Side-chain changes in a nanobody against a bAvd-like protein

The target is a bAvd-like domain-containing protein from the Parcubacteria group.

Target sequence: MYNDFPKAHRYTLGGKIEDYFLGLLENIFISIYLPPETKIPRLITAISKLDGIKFFLQIAWENKCIPNEKYATLSENLNEIGRMLGGWKKGLENKEKKTPVEVHVDNEESIR

Starting nanobody, numbered sequentially: EVQLLESGGGLVQPGGSLRLSCAASGFTSKILMSSWVRQAPGKGPEWVSGILLNGGIIYYADSVKGRFTISRDNSKNTLYLQMNSLRAEDTAVYYCARLDYPDGYSPTGYRGQGTLVTVSS

Folding the sequences together gives this model.
């Protein structure tokens, strides 16, 4: 995807998009292994990174750095990720109003 | 019962190649992310590469860009990592990791047992 950017935009705009994707992925992945009460701040950060990606991607599209078809596909994927992160966060917020269930020991229980 | 099973690790010389596989079974939920994570001895986990949703977004860590290729075969429900130009610093246990979104309230993360990759003369 980033290889589609004009060379000048790769160093500024493409770099920002890549950094935000790294931040998004890191926060999602680490959240799997954190205790429930510490997941919500990580998910807020992930949503903020996602919003940043959407912002920079729109600028890239408006400056003709990416084709319309690629922009549409990426936007659909980002919107779906946003809905999933929002639902995850809301589910944790509802759980926090009740006694948390601790699940740390195996793969399907590693929600913490 | 859901399962992730990694394979393809082993001992390889610097400059060599390996292809890791991760077979997923029993999953019925919507996938948010499939990824490879590695952990070298005495170090914390490092995510290597990932595929979000239907494969429209693929990520690589800077340390592996141009050498590693992630791919997924949906018909076999299998995730791959093609590792080329291997270096001693790639030595680690490689884990297949997956984040599912089954009901919108409680996403679930899964990780396999890992497969050891040793790059050594």
């Amino acid at each position: 995807m980033y290889n589609d950017f004009p060379k000048a935009h790769r160093y500024t705009l493409g770099g920002k998009i890549e950094d935000y994707f790294l931040g998004l992925l890191e926060n999602i992945f680490i959240s799997i292994y954190l205790p429930p009460e510490t997941k919500i701040p990580r998910l807020i950060t992930a949503i903020s990174k996602l919003d940043g990606i959407k912002f920079f991607l729109q600028i890239a599209w408006e400056n003709k750095c990416i084709p319309n078809e690629k922009y549409a596909t990426l936007s659909e994927n980002l919107n779906e990720i946003g809905r999933m992160l929002g639902g995850w966060k809301k589910g944790l917020e509802n759980k926090e109003k009740k006694t948390p269930v601790e699940v740390h020991v195996d793969n399907e229980e590693s929600i913490r | 019962e859901v399962q992730l099973l990694e394979s393809g690790g082993g001992l390889v010389q610097p400059g060599g190649s390996l292809r890791l596989s991760c077979a997923a079974s029993g999953f019925t939920s919507k996938i948010l992310m499939s990824s490879w994570v590695r952990q070298a001895p005495g170090k914390g986990p490092e995510w290597v590469s990932g595929i979000l949703l239907n494969g429209g977004i693929i990520y690589y860590a800077d340390s592996v860009k141009g050498r590693f290729t992630i791919s997924r075969d949906n018909s076999k429900n299998t995730l791959y990592l093609q590792m080329n130009s291997l270096r001693a610093e790639d030595t680690a246990v490689y884990y297949c990791a997956r984040l599912d979104y089954p009901d919108g309230y409680s996403p679930t993360g899964y990780r396999g047992q890992g497969t050891l990759v040793t790059v050594s003369s």

Every structure and outcome here is a computed prediction, untested in the laboratory.

Problem: The nanobody's Leu52 touches target Leu25 and Ile81, Tyr59 touches target Leu22 and Leu25, and Pro107 meets target Trp88. What does p.Leu52Thr + p.Tyr59Asn + p.Pro107Glu do?

Solution: Predicted binding is about the same, with no reliable structure to explain why. The start remains the best design so far.

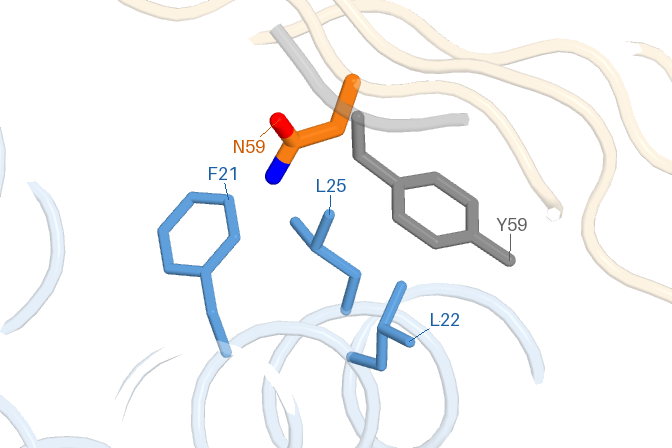
The change p.Tyr59Asn, with the old side chain gray, the new orange, and target Phe21, Leu22 and Leu25 blue. The close-ups each come from a single predicted structure, whose polar contacts are dashed; only those that persist from model to model count as bonds in the text.

Problem: Binder Ser35 grazes target Phe29, Tyr59 covers the two target leucines, and Tyr101 hydrogen-bonds to target Met84's backbone. How does p.Ser35Met + p.Tyr59Phe + p.Tyr101Leu fare?

Solution: It draws level in the prediction and is set aside. The binder shifts, with Met35 against target Phe29, perhaps offsetting the lost hydrogen bond.

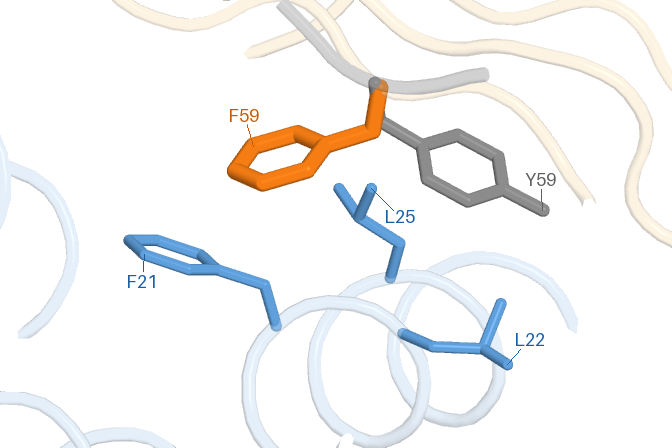
The change p.Tyr59Phe beside target Phe21, Leu22 and Leu25.

Problem: Binder Asn54 has no steady partner, and Tyr105 only skims the target around Trp88. Does p.Asn54Ser + p.Tyr105Phe matter?

Solution: The modelled interaction hardly changes. The pose is uncertain, but mild changes at the periphery plausibly cost little.

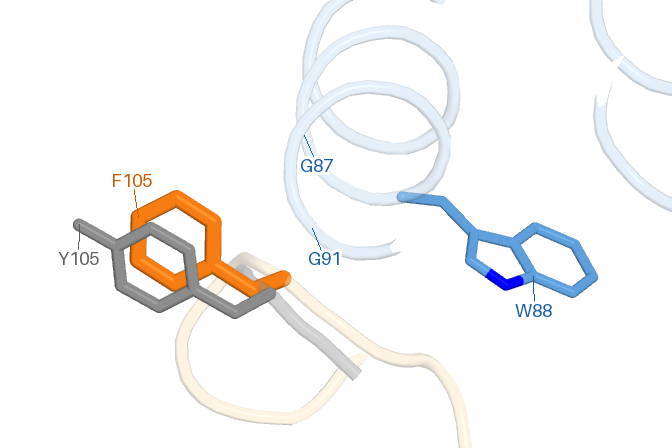
The change p.Tyr105Phe near target Gly87, Trp88 and Gly91.

Problem: Binder Ala97 rests against target Phe29, while Thr108 brushes target Ile111. What follows from p.Ala97Phe + p.Thr108Asp?

Solution: The prediction is another tie, without a dependable pose, so the start stays.

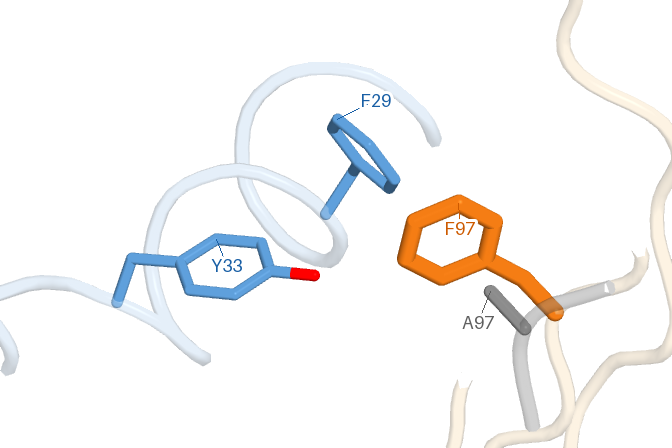
The change p.Ala97Phe beside target Phe29 and Tyr33.

Problem: Binder Ser35 grazes target Phe29, and Ile57 in CDR2 touches target Phe21, Leu74 and Asn77. What about p.Ser35Ile + p.Ile57Met?

Solution: This comes out ahead in the prediction and becomes the best design so far. Ile35 presses against target Phe29, while Met57 reaches target Phe21 and Leu78. Better hydrophobic contact probably helps, though neither change is tested alone.

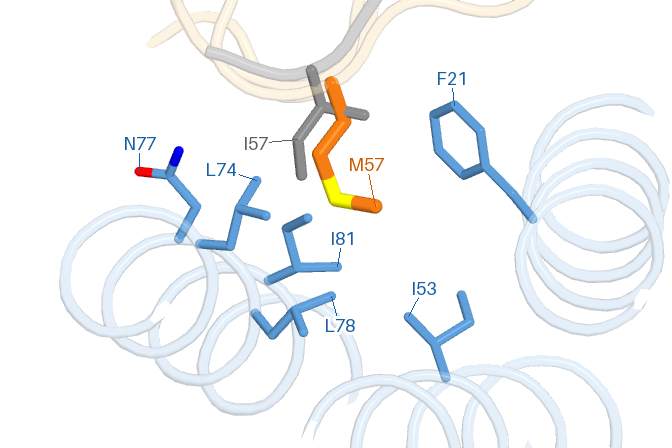
The change p.Ile57Met among target Phe21, Leu74, Asn77 and Leu78.

Problem: In that design, Leu32 touches target Ile81 and Met84, Gly56 skims target Leu74 and Asn77, and Gly104 has no steady partner. What does p.Leu32Phe + p.Gly56Glu + p.Gly104Phe do?

Solution: Predicted binding holds steady, and nothing is kept. Phe32 adds target Ile28, Glu56 hydrogen-bonds to target Asn77, and Phe104 meets target Arg83, all without evident benefit.

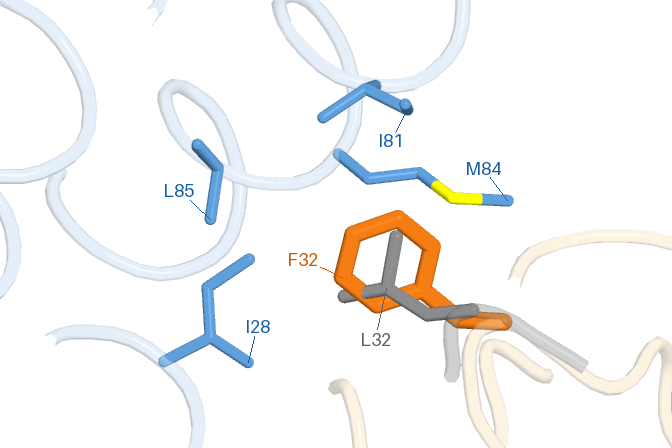
The change p.Leu32Phe among target Ile28, Ile81 and Met84.

Problem: Binder Leu53 lies along the target helix from Asn77 to Met84, Tyr59 covers target Phe21, Leu22 and Leu25, and Leu99 touches target Ile32 and Trp88. How does p.Leu53Ile + p.Tyr59Asp + p.Leu99Phe fare?

Solution: Predicted binding is far weaker. No trustworthy pose emerges, but a charge against hydrophobic residues could be costly, as could reshaping either leucine.

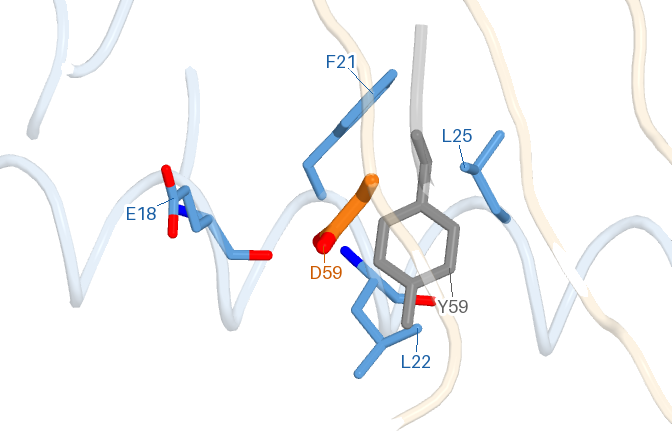
The change p.Tyr59Asp near target Glu18, Phe21, Leu22 and Leu25.

Problem: In the binder's CDR3, Leu99 and Pro107 touch target Trp88, and Ser106 brushes target Lys95. What comes of p.Leu99Met + p.Ser106Asp + p.Pro107Leu?

Solution: It ties with the best design so far in the prediction. Both Trp88 contacts survive, and Asp106 forms a salt bridge with target Lys95, possibly too exposed to add much.

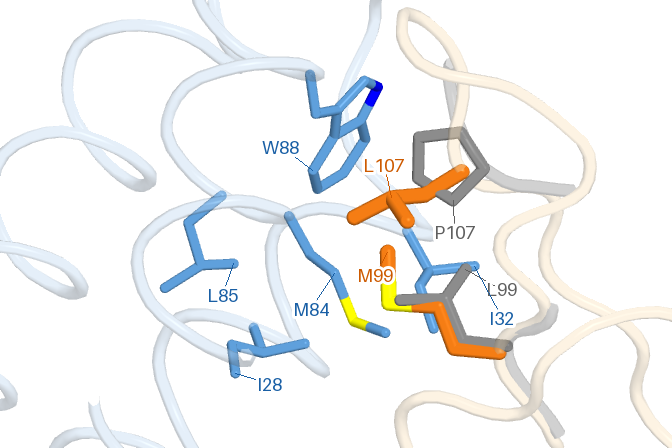
The changes p.Leu99Met + p.Pro107Leu near target Ile28, Ile32 and Trp88.

Problem: Binder Leu32 contacts target Ile81 and Met84, while Ser106 sits at the interface's edge. Does p.Leu32Ile + p.Ser106Ile make a difference?

Solution: The modelled interaction is essentially unchanged. Ile32 gives up target Ile81, suggesting that this contact is dispensable, and Ile106 stays peripheral.

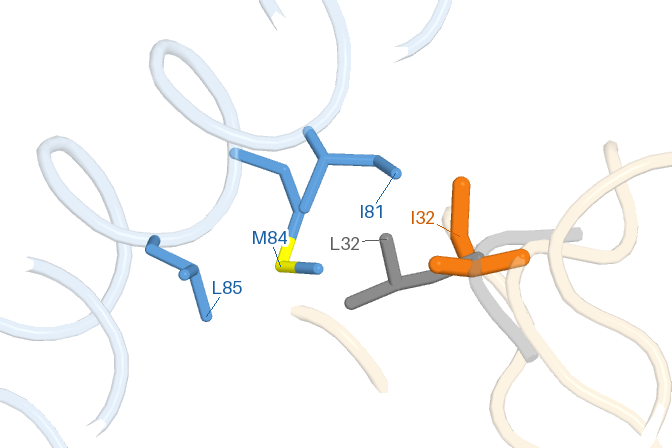
The change p.Leu32Ile beside target Ile81, Met84 and Leu85.

Problem: Binder Met57 touches target Phe21 and Leu78, Tyr101 hydrogen-bonds to the backbone of target Arg83 and Met84, and Thr108 lacks a steady partner. What does p.Met57Ile + p.Tyr101Asp + p.Thr108Gly do?

Solution: Predicted binding is far stronger, and all three changes carry forward. The binder shifts, Asp101 forms a salt bridge with target Arg83, and Ile57 keeps target Phe21. The charge pair may anchor CDR3 while flexible Gly108 lets it settle, but their contributions cannot be separated.

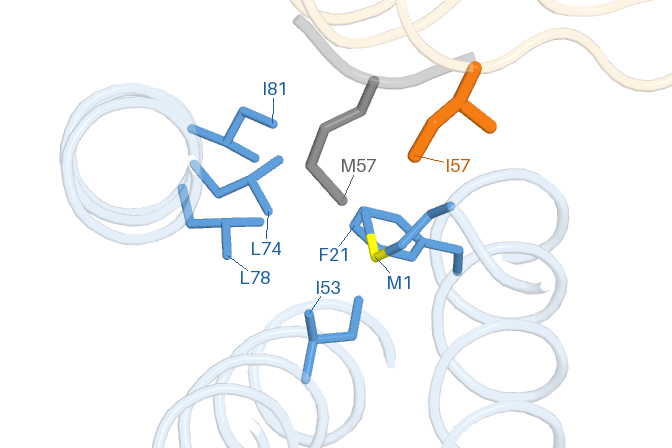
The change p.Met57Ile near target Phe21, Leu74 and Leu78.

Problem: Now binder Ile31 has no steady contact, Leu99 touches target Met84, Leu85 and Trp88, and Gly109 skims target Ile32 and Trp88. What about p.Ile31Asp + p.Leu99Ile + p.Gly109Leu?

Solution: The design comes out behind in the prediction. Ile99 adds target Ile28, and Leu109 settles against target Ile32 and Trp88. However, binder Ala97 and Arg111 lose target Ile32 and Tyr33 respectively, so the added bulk may displace useful neighbors.

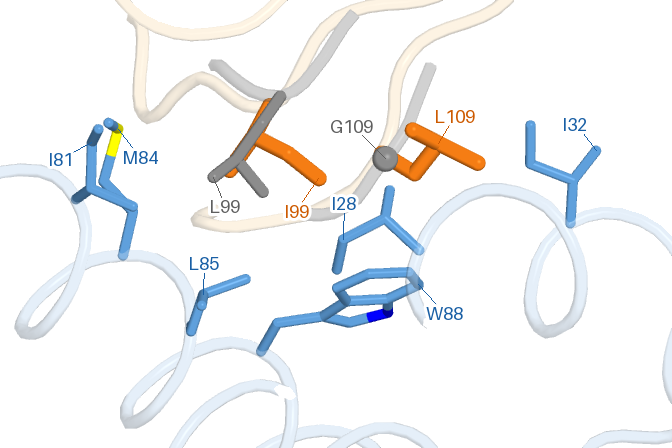
The changes p.Leu99Ile + p.Gly109Leu near target Ile28, Ile32 and Trp88.

Problem: Binder Ile35 touches target Leu25 and Phe29, Ile57 meets target Phe21, and Gly108 grazes target Trp88. How does p.Ile35Met + p.Ile57Trp + p.Gly108Asn fare?

Solution: The modelled interaction gets much weaker. Trp57 gains no partner, and the binder shifts, breaking Lys30's hydrogen bond to target Asn77. Crowding or lost glycine flexibility could be responsible.

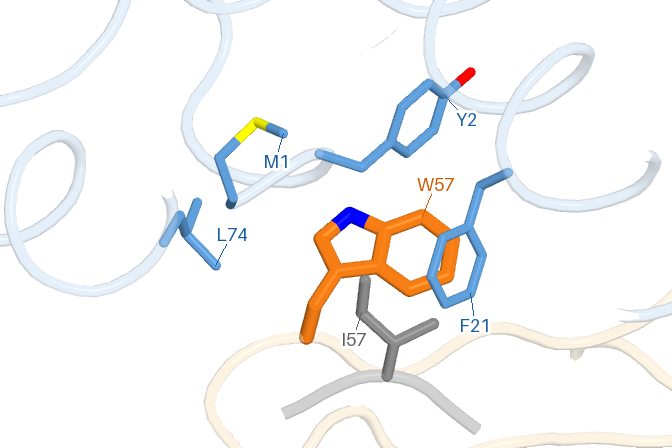
The change p.Ile57Trp beside target Phe21 and Leu74.

Problem: Binder Leu53 touches target Phe21, Tyr59 hydrogen-bonds to target Glu18's backbone, and Gly109 brushes target Ile32 and Trp88. What follows from p.Leu53Tyr + p.Tyr59Phe + p.Gly109Tyr?

Solution: The combination is predicted to destabilize the complex greatly. Its geometry is unresolved, but Phe59 lacks the hydrogen-bonding hydroxyl, and two added rings may not fit.

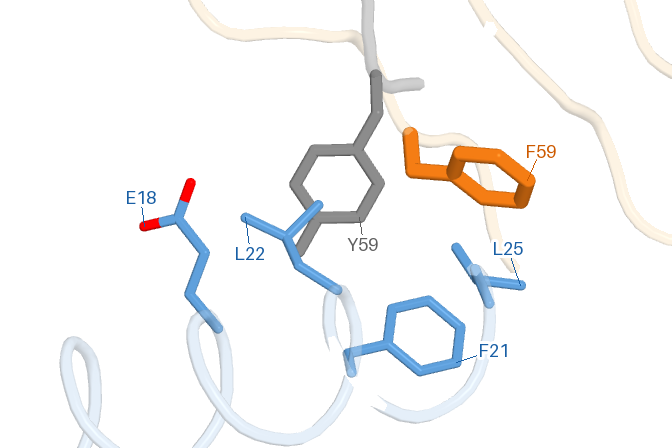
The change p.Tyr59Phe near target Glu18, Phe21, Leu22 and Leu25.

Problem: In the binder's CDR1, Leu32 touches target Asn77, Glu80 and Ile81, Met33 touches target Leu25 and Ile28, and Ile35 meets target Leu25 and Phe29. What does p.Leu32Lys + p.Met33Ala + p.Ile35Ser do?

Solution: Predicted binding is stronger, making this the best design so far. Lys32 has no steady partner, Ala33 only grazes target Phe29, and Ser35 still rests against it. The binder moves, and Ile31 takes over Leu32's former contacts. Smaller side chains at 33 and 35 may allow this fit.

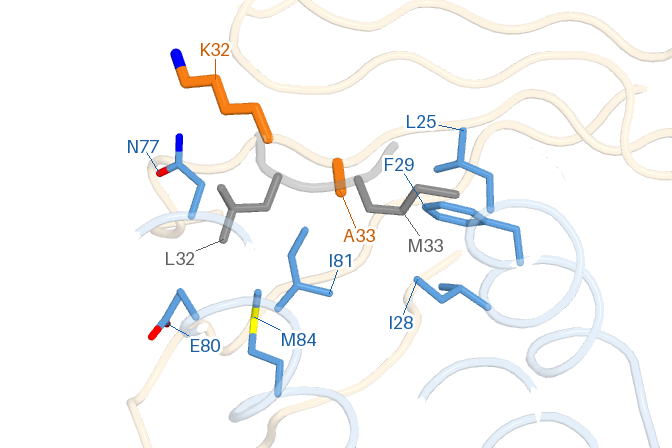
The changes p.Leu32Lys + p.Met33Ala near target Leu25, Phe29, Glu80 and Ile81.

Problem: Binder Ser35 touches target Phe29, Gly50 skims target Leu25, and Tyr59 covers target Glu18, Phe21 and Leu25. What comes of p.Ser35Ile + p.Gly50Ile + p.Tyr59Phe?

Solution: It falls far behind in the prediction. Ile50 presses on target Leu25, but binder Ile31 loses target Asn77, Glu80 and Ile81, as though bulk on one helix pries CDR1 from the other.

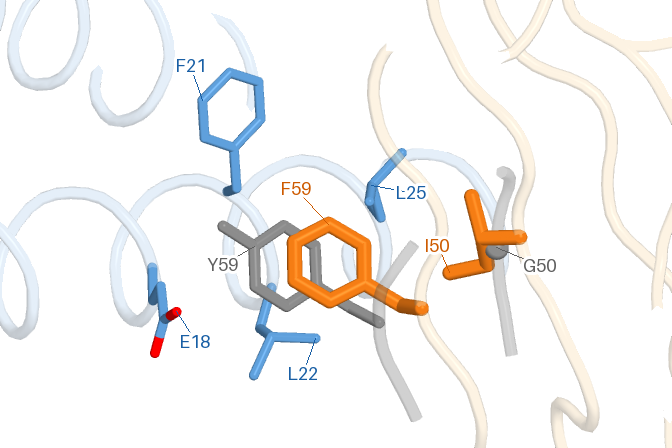
The changes p.Gly50Ile + p.Tyr59Phe beside target Phe21, Leu22 and Leu25.

Problem: Binder Ser35 and Ala97 rest against target Phe29, which Ala33 just brushes. How does p.Ala33Trp + p.Ser35Ile + p.Ala97Trp fare?

Solution: Predicted binding is much weaker. Trp33 reaches both target helices and Trp97 adds target Tyr33, yet the binder shifts and Ile31 loses the same partners. The larger side chains probably obstruct the previous fit.

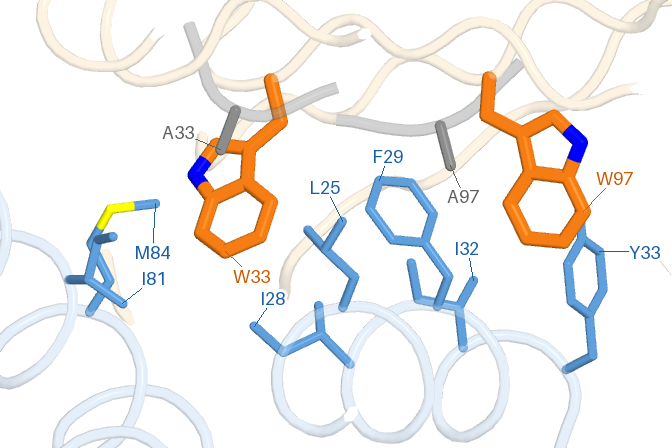
The changes p.Ala33Trp + p.Ala97Trp among target Leu25, Phe29, Tyr33 and Met84.

Problem: Binder Asp100 grazes target Met84, and Pro107 lies against target Met84 and Gly87. What does p.Asp100Ala + p.Pro107Tyr do?

Solution: The modelled interaction gets weaker. Tyr107 adds target Trp88 and Lys32 forms a salt bridge with target Glu80, but Ile31's contacts disappear again, which may outweigh those gains.

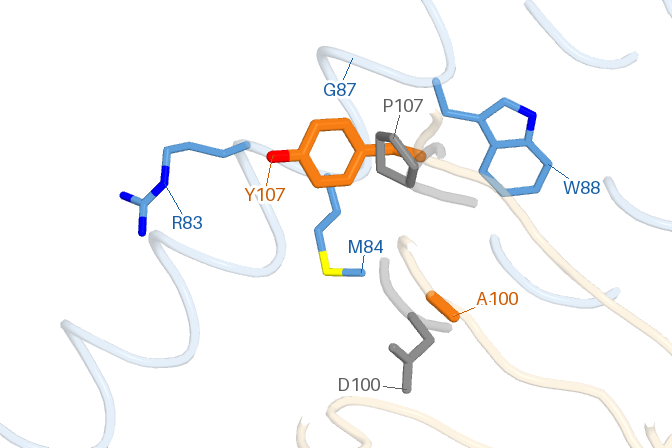
The changes p.Asp100Ala + p.Pro107Tyr near target Met84, Gly87 and Trp88.

The best design overall is p.Leu32Lys + p.Met33Ala + p.Tyr101Asp + p.Thr108Gly, with positions 35 and 57 back at their original residues. Its predicted binding is far stronger than the start's, and its interface is modelled with confidence.

Final sequence: EVQLLESGGGLVQPGGSLRLSCAASGFTSKIKASSWVRQAPGKGPEWVSGILLNGGIIYYADSVKGRFTISRDNSKNTLYLQMNSLRAEDTAVYYCARLDDPDGYSPGGYRGQGTLVTVSS

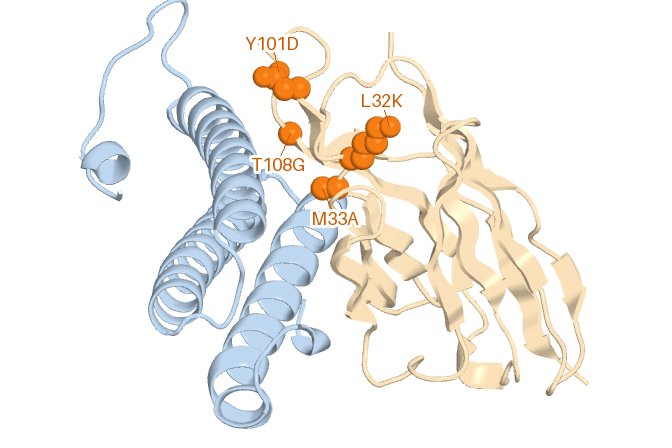
The whole final complex, with the target pale blue, the binder pale orange and side chains that differ from the start as orange spheres.

The predictions favor a binder that covers this target's helices with mostly hydrophobic side chains. Binder Trp47, Leu52, Ile57 and Tyr59 cover the patch around target Phe21 and Leu25, while framework Val37, Pro45, Tyr95 and Arg111 surround target Tyr33. Binder Leu99 lies among target Ile28, Met84, Leu85 and Trp88, and Ile31 holds target Asn77, Glu80 and Ile81.

They also favor an acidic residue at binder position 101 facing target Arg83, glycine at 108, and small residues at 33, 35 and 97 around target Phe29, though each preference is inferred from combined changes. They argue against combinations that add large rings at 33, 57 or 97, crowd Gly50 or Gly109, or gain contacts at the expense of Ile31.